# Substitutions in an antibody against glycine cleavage system H protein

The target is glycine cleavage system H protein from Chlorobium phaeobacteroides: MNFPDDLRYTSDHEWVKVLDDGKVRVGITDFAQSELGDIVFVETKPVGTVLKQQDIFGTVEAVKTVADLFAPVTGKINAVNDALDAAEIVNSSPYDEGWMIEIIVDDPEQVNALMTVQEYKKTVGE

The starting antibody Fv, numbered sequentially along each chain: VH: QVQLVQSGAEVKKPGASVKVSCKASGYTDTNNLIHWVRQAPGQGLEWMGYINLERGTAKYNEKFRGKATMTSDTSASTAYMELSSLRSDDTAVYYCARDKPLTGYFLYWGQGTTVTVSS VL: DIVMTQSPSTLSASVGDRVTITCKASQDISNDLAWYQQKPGKAPKLLISDATSLQSGVPSRFSGSGSGTEFTLTISSLQPDDFATYFCQQDKEVPLTFGQGTKLEIK

In silico complex, binder last:
């Protein structure tokens, strides 16, 4: 199971990749996709949505269950991954092709307060 | 605090139908599944399927396809399960349940609805 | 469908005993297994998720182990409150399936 050390993580199994210009990308971890099993549908709120930290920004529907997606930081949705129409990319490439939203971050300290890879691994028993 | 409150016990004759309700409260998301699980007297647990309260879509255990119909009222946060063409072996306690996030494990359960089918 | 088989069907034990309950899956389910406790007239209560993860508020005398096809629930020192029926359940695939149950009775 893969946990990139250059990402930040949440207890709700989202990962956060810092981009340029105060932006982050968000998706779900390899652990989360493995727990969900086959993903058949991903829905997100549209570009322009204002999110507070822990707001629901979307859902993932798997064969056996549905999971809510929680905003890791406060900000505004800048982009949504159009490739998510092929929802299986979240299973096959959770950290790369399977990214979900891009957020323009209001408070960079929220990003710095997220879990490190070591902290997240302990949460999931790795 | 998450709660699932089910409708009261039902006594029916063979051939009738029954509709059990499950009202969900104490959460803020709108996309949670409500699962249905039955337990015949002195028996184990059988998963019947789930309904997505927000989308109104259902997934059935093949064993119960045609017997059970799952519906929802999103504005009332209420799931329904109708059992048709009741037989005596449909006598059971019917539970609704919510899964633990990311999983098919049931963290929150309704109190159960006893359906008794007798002539 | 994945068949879950529990053993024993009934177990008699005394307060303070160490007890184990076994659950076997008909195919590899990795760690995708839960344990439930059910008392008469009540809904099941989730004890353990993902084979080994203890739910919040569950006493530490409960533990789970195993992976693949064989799993064990252990109660290290049986208490009066622990006399109940125990079920395992897989969430590897739909239909979600339960073991037939193990009734734990006072000796």
């Amino acid at each position: 199971m893969n946990f990139p050390d250059d990402l930040r993580y949440t207890s709700d199994h989202e990962w956060v990749k810092v981009l340029d210009d105060g932006k982050v990308r968000v998706g779900i971890t390899d652990f989360a996709q493995s727990e969900l099993g086959d993903i058949v549908f991903v829905e997100t709120k549209p570009v322009g949505t204002v999110l507070k930290q822990q707001d629901i920004f979307g859902t993932v529907e798997a064969v056996k269950t549905v999971a809510d997606l929680f905003a890791p930081v406060t900000g505004k949705i800048n982009a949504v991954n159009d490739a998510l129409d092929a929802a299986e990319i979240v299973n096959s490439s959770p950290y790369d092709e399977g990214w979900m939203i891009e957020i323009i971050v209001d408070d960079p300290e929220q990003v710095n307060a997220l879990m490190t890879v070591q902290e997240y691994k302990k949460t999931v028993g790795e | 605090q998450v709660q699932l409150v089910q409708s009261g016990a039902e006594v029916k004759k063979p051939g009738a139908s029954v509709k059990v309700s499950c009202k969900a409260s104490g959460y803020t998301d709108t996309n949670n599944l409500i699962h249905w699980v039955r337990q015949a007297p002195g028996q184990g647990l059988e998963w019947m399927g789930y309904i997505n309260l927000e989308r109104g879509t259902a997934k059935y255990n093949e064993k119960f396809r045609g017997k059970a119909t799952m519906t929802s009222d999103t504005s009332a946060s209420t799931a329904y399960m109708e059992l048709s063409s009741l037989r005596s072996d449909d006598t059971a306690v019917y539970y609704c349940a919510r899964d633990k996030p990311l999983t098919g494990y049931f963290l929150y359960w309704g109190q159960g609805t006893t359906v008794t089918v007798s002539s | 469908d994945i068949v879950m088989t529990q053993s024993p069907s009934t177990l008699s034990a005394s307060v303070g005993d160490r007890v184990t309950i076994t659950c076997k899956a008909s195919q590899d389910i990795s760690n995708d297994l839960a344990w439930y406790q059910q008392k008469p007239g009540k809904a099941p209560k989730l004890l353990i998720s993902d084979a080994t993860s203890l739910q919040s508020g569950v006493p530490s005398r409960f533990s789970g182990s195993g992976s693949g096809t064989e799993f064990t629930l252990t109660i290290s020192s049986l208490q009066p409150d622990d006399f109940a029926t125990y079920f395992c359940q897989q969430d590897k695939e739909v239909p979600l399936t339960f073991g037939q149950g193990t009734k734990l009775e006072i000796k």

All structures and binding outcomes here are computational predictions, and none has been measured.

## VH G104A

Problem: What does VH G104A, adding a methyl group in CDR-H3, do?

Solution: Predicted binding is stronger, and this variant becomes the running best. Glycine makes no steady contact, whereas alanine rests against target K64, probably filling a small space. The VH T30 backbone also gains a hydrogen bond to target D68.

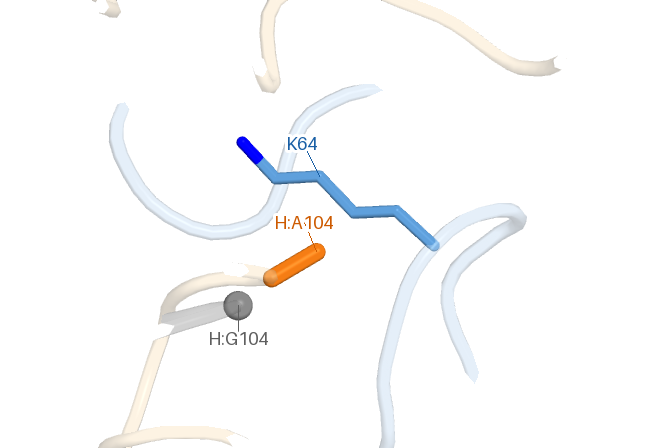
VH G104A beside target K64, with the old residue gray, the new one orange and the target blue. These views use one predicted model apiece and draw its polar contacts as dashes; some don't hold up in repeat predictions, and the text doesn't count them.

## VH L102F

Problem: How does an aromatic ring fare in CDR-H3, with VH L102F?

Solution: Predicted binding holds level, so leucine stays. Leucine lies against target E35 and L36; phenylalanine meets target H13, A32, L36 and A67 and forms a backbone hydrogen bond with L36. Either hydrophobic side chain seems to suffice.

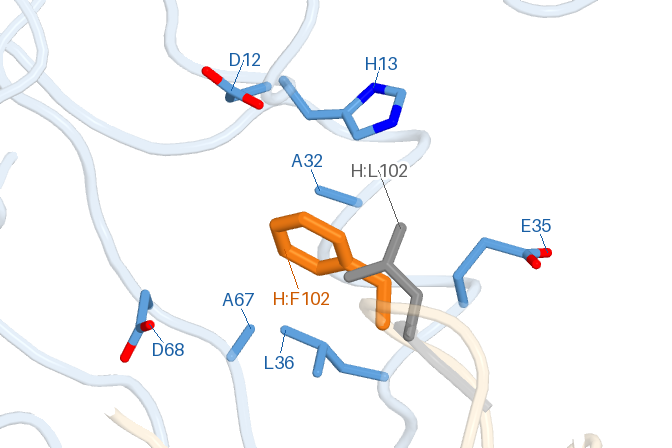
VH L102F among target H13, A32, E35, L36 and A67.

## VH T57V, VH P101Y and VL D91E

Problem: What follows from combining VH T57V (CDR-H2), VH P101Y (CDR-H3) and VL D91E (CDR-L3)?

Solution: Predicted binding is far weaker. Beforehand, neither VH residue steadily touches the target, while VL D91 forms a salt bridge with target K64. The variant cannot be placed reliably, and no single substitution can be blamed.

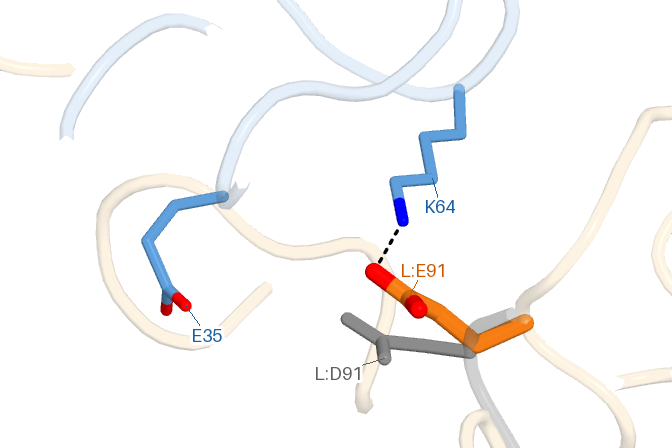
VL D91E with target E35 and K64.

## VH D99N

Problem: Does removing a CDR-H3 charge through VH D99N matter?

Solution: The variant has weaker predicted binding. Both aspartate and asparagine hydrogen-bond to target T65, so that bond cannot explain it. Packing lost elsewhere, VH Y50 on target K64 and VH L102 on target E35, may contribute.

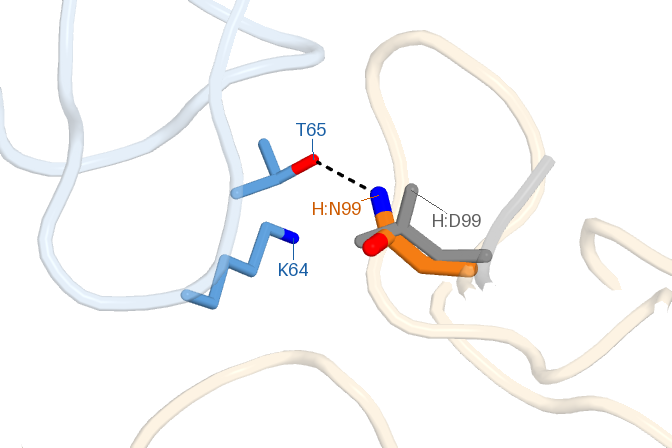
VH D99N with target K64 and T65.

## VH T30R, VH D99N and VH T103G

Problem: What if VH D99N comes with VH T30R (CDR-H1) and VH T103G (CDR-H3)?

Solution: Predicted binding roughly matches the running best, which stays. Arginine only grazes target D68, losing threonine's hydrogen bonds. The bonds to target T65 persist, and glycine adds a backbone hydrogen bond with target E35. Gains and losses may cancel.

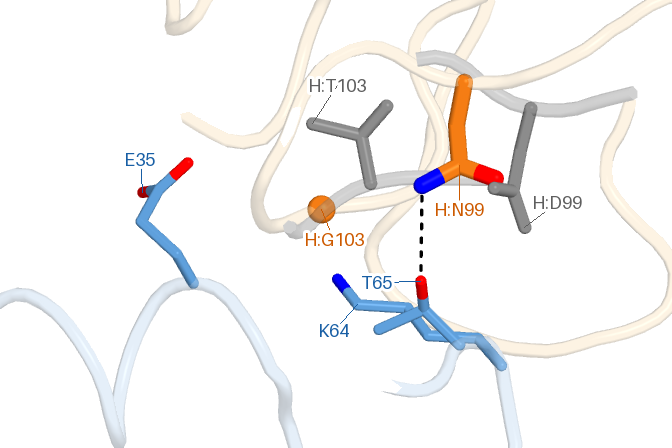
VH T103G and VH D99N with target E35, K64 and T65.

## VH N31S, VH D99N and VH L102F

Problem: And if VH D99N instead accompanies VH N31S (CDR-H1) and VH L102F?

Solution: Far weaker binding is predicted. The original VH N31 only brushes target T65, V66 and D68. With no trustworthy model of the new complex, contacts cannot explain the drop.

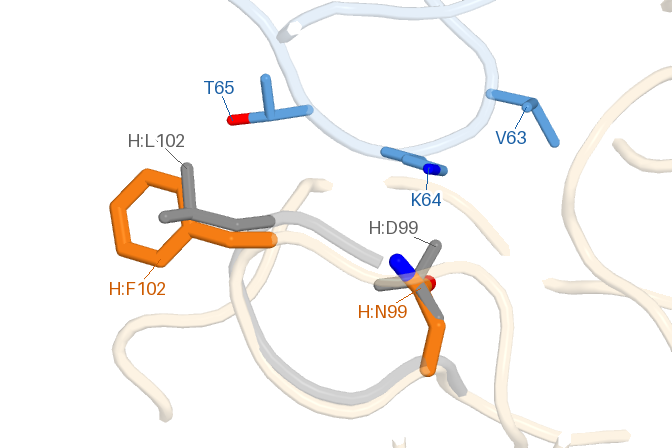
VH L102F and VH D99N near target V63, K64 and T65, with the old binder overlaid on the new pose.

## VH A104Y

Problem: What does a larger CDR-H3 side chain, VH A104Y, bring?

Solution: Predicted binding becomes far weaker, and the pose is uncertain. Alanine, against target K64, outperforms both glycine and tyrosine, suggesting room for a methyl group but not a ring.

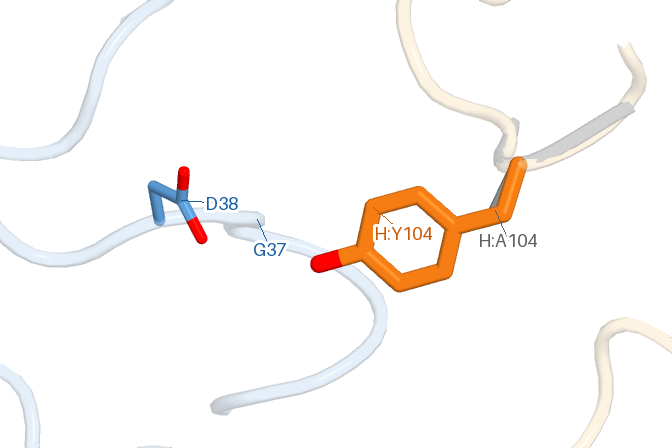
VH A104Y near target G37 and D38, with the old binder overlaid on the new pose.

## VL D91Y

Problem: How does VL D91Y, exchanging an acid for an aromatic, fare?

Solution: It gives far weaker predicted binding, with no dependable pose. Aspartate holds target K64 through a salt bridge and a backbone hydrogen bond. Neutral tyrosine cannot pair with that positive charge, a likely cause.

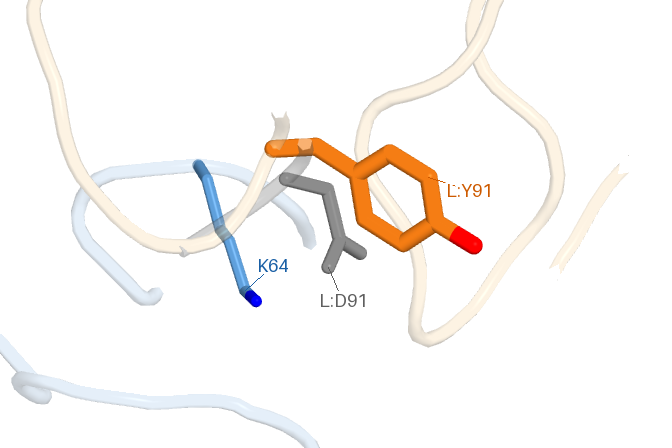
VL D91Y with target K64.

## VH N31S, VL D91Y and VL V94L

Problem: What happens when VL D91Y joins VH N31S and VL V94L (CDR-L3)?

Solution: Predicted binding is probably weaker than for the running best. In a shifted pose, serine has no steady contact and tyrosine only skims target K64. Leucine keeps valine's packing on that lysine but trades packing on target V63 for a backbone hydrogen bond. The missing salt bridge may again matter.

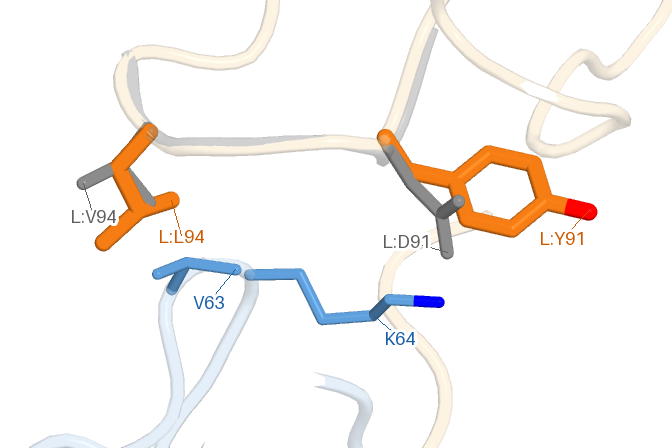
VL V94L and VL D91Y near target V63 and K64, with the old binder overlaid on the new pose.

## VL D50Y

Problem: What does the same acid-to-aromatic exchange do in CDR-L2, as VL D50Y?

Solution: Predicted binding is essentially unchanged, so aspartate stays. Tyrosine replaces a like-charge approach to target E35 with a hydrogen bond. That looks helpful, but VH T30 loses a hydrogen bond to target D68, perhaps offsetting it.

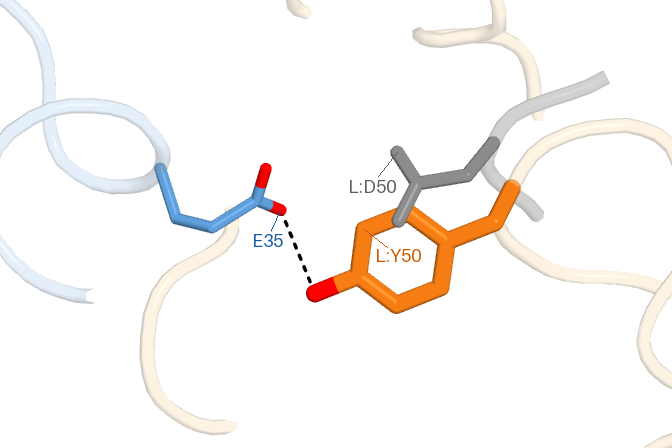
VL D50Y with target E35.

## VH T30E

Problem: How does CDR-H1 respond to an added acid, VH T30E?

Solution: Weaker binding is predicted. Glutamate leans on target I56 and keeps the backbone hydrogen bond to target D68, but loses threonine's side-chain bond. VH R55 also loses its salt bridge with target E61. An acid plausibly suits this acidic neighbourhood poorly.

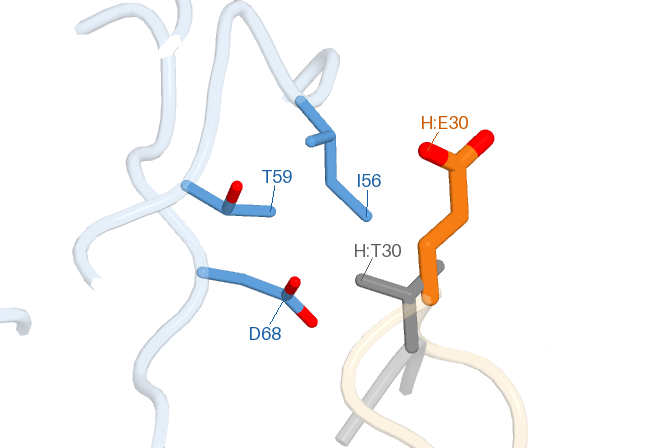
VH T30E with target I56, T59 and D68.

## VH F106L, VL D91E and VL K92Y

Problem: What comes of VH F106L (CDR-H3) together with VL D91E and VL K92Y (CDR-L3)?

Solution: Predicted binding is far stronger, and all three enter the running best. Glutamate keeps the salt bridge to target K64 and packs against it, giving up aspartate's backbone hydrogen bond. Tyrosine lightly touches target D38, V63 and K64, where the lysine it replaces has no steady contact. VH position 106 makes none before or after.

The pose shifts, taking VH T30 from target D68 to target D12 and F70. Glutamate's longer reach may help, but VL D91E also appears in an earlier variant with far weaker predicted binding, so credit belongs to the combination.

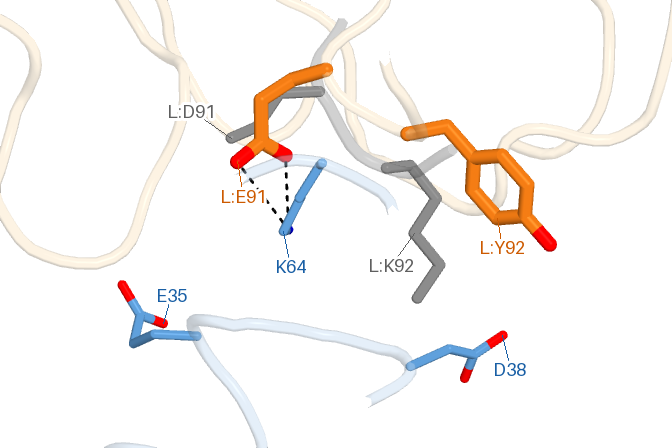
VL D91E and VL K92Y with target E35, D38 and K64.

## VH T30R

Problem: What does VH T30R do alone on this running best?

Solution: Predicted binding is slightly stronger, and arginine is carried forward. It retains packing on target F70 and swaps threonine's hydrogen bond to target D12 for one to the target Q54 backbone. A long, positive side chain may suit this acidic area, although VL D32 loses a salt bridge with target K64.

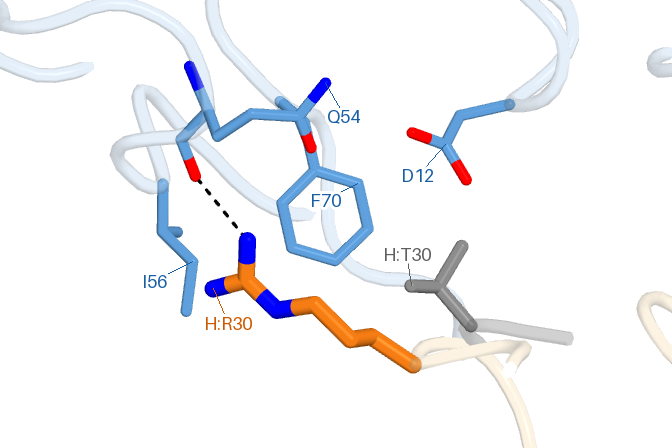
VH T30R with target D12, Q54, I56 and F70.

## VL D32Y

Problem: What is the effect of VL D32Y in CDR-L1?

Solution: Predicted binding turns far weaker. Aspartate barely reaches target K64, tyrosine only grazes target S34, G37 and K64, and VH R30 even gains a salt bridge with target D12. These contacts do not explain the loss; removing negative charge near the lysine might.

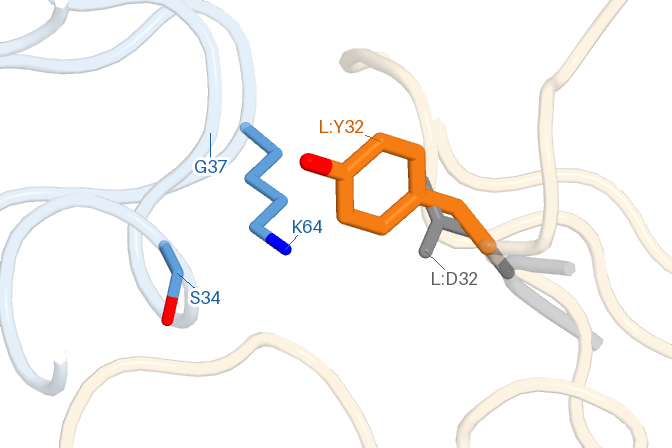
VL D32Y with target S34, G37 and K64.

## VH R30Q

Problem: How does a neutral amide compare, in VH R30Q?

Solution: Binding is predicted to be weaker. Glutamine still rests on target F70, but hydrogen-bonds to the side chain of target Q54 rather than its backbone. VH L33 and VH Y50 lose packing on target V66 and T65, respectively. Arginine's reach or charge may help seat these loops.

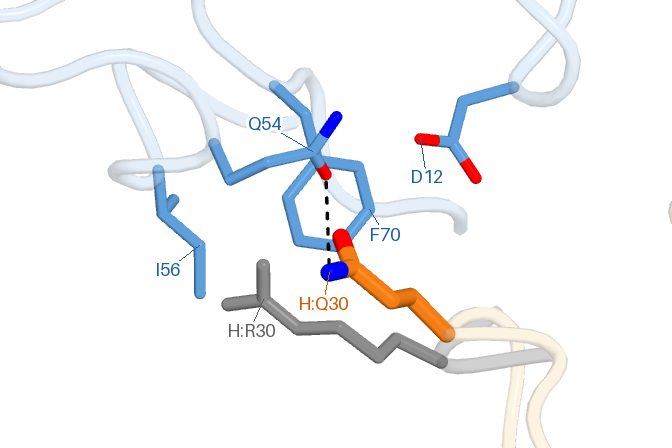
VH R30Q with target D12, Q54, I56 and F70.

## VH R30T, VL E91D and VL V94L

Problem: Where do two reversions, VH R30T and VL E91D, lead alongside VL V94L?

Solution: They lead to far weaker predicted binding. Threonine exchanges target Q54 and F70 for a backbone hydrogen bond with target D68. Aspartate retains the salt bridge to target K64, but leucine loses valine's backbone bond with target V63, and VH L33 and VH Y50 come off target V66. The salt bridge alone seems insufficient, though no substitution is isolated.

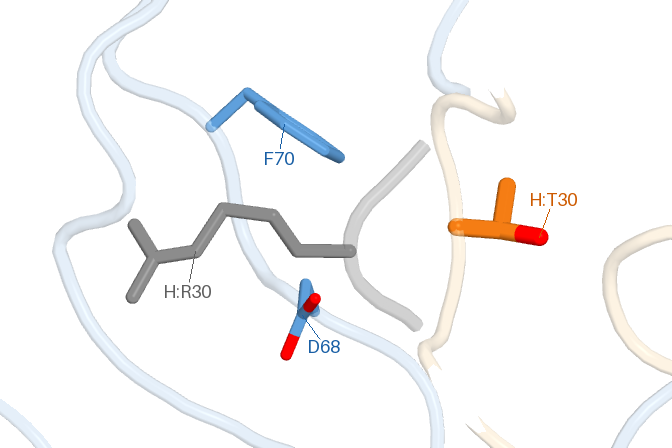
VH R30T near target D68 and F70, with the old binder overlaid on the new pose.

## What this target wants

The best design carries VH T30R, VH G104A, VH F106L, VL D91E and VL K92Y. Its predicted binding is far stronger than the starting antibody's, and its interface is modelled with confidence.

Final sequence: VH: QVQLVQSGAEVKKPGASVKVSCKASGYTDRNNLIHWVRQAPGQGLEWMGYINLERGTAKYNEKFRGKATMTSDTSASTAYMELSSLRSDDTAVYYCARDKPLTAYLLYWGQGTTVTVSS VL: DIVMTQSPSTLSASVGDRVTITCKASQDISNDLAWYQQKPGKAPKLLISDATSLQSGVPSRFSGSGSGTEFTLTISSLQPDDFATYFCQQEYEVPLTFGQGTKLEIK

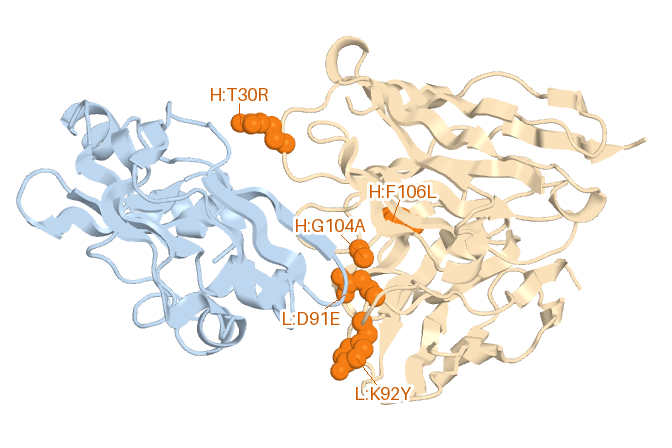
The final complex, with the target pale blue, the binder pale orange and the substituted side chains as orange spheres.

The predictions favor surrounding target K64 with an acid at VL 91 and valine at VL 94, whose backbone bonds to target V63. The acid does best as glutamate accompanied by VL Y92 and VH L106. They also favor a small alanine at VH 104 and a hydrophobic residue at VH 102 against target H13, A32 and L36.

In the final pose, arginine is slightly preferred over threonine at VH 30, reaching target Q54 and F70. VH L33 and VH Y50 cover target V66, while VH N52 and VH R55 give target D68 polar partners, though these positions are untested.

The predictions argue against tyrosine at VH 104, VL 91 or VL 32, glutamate or glutamine at VH 30, and neutralizing VH D99 on its own.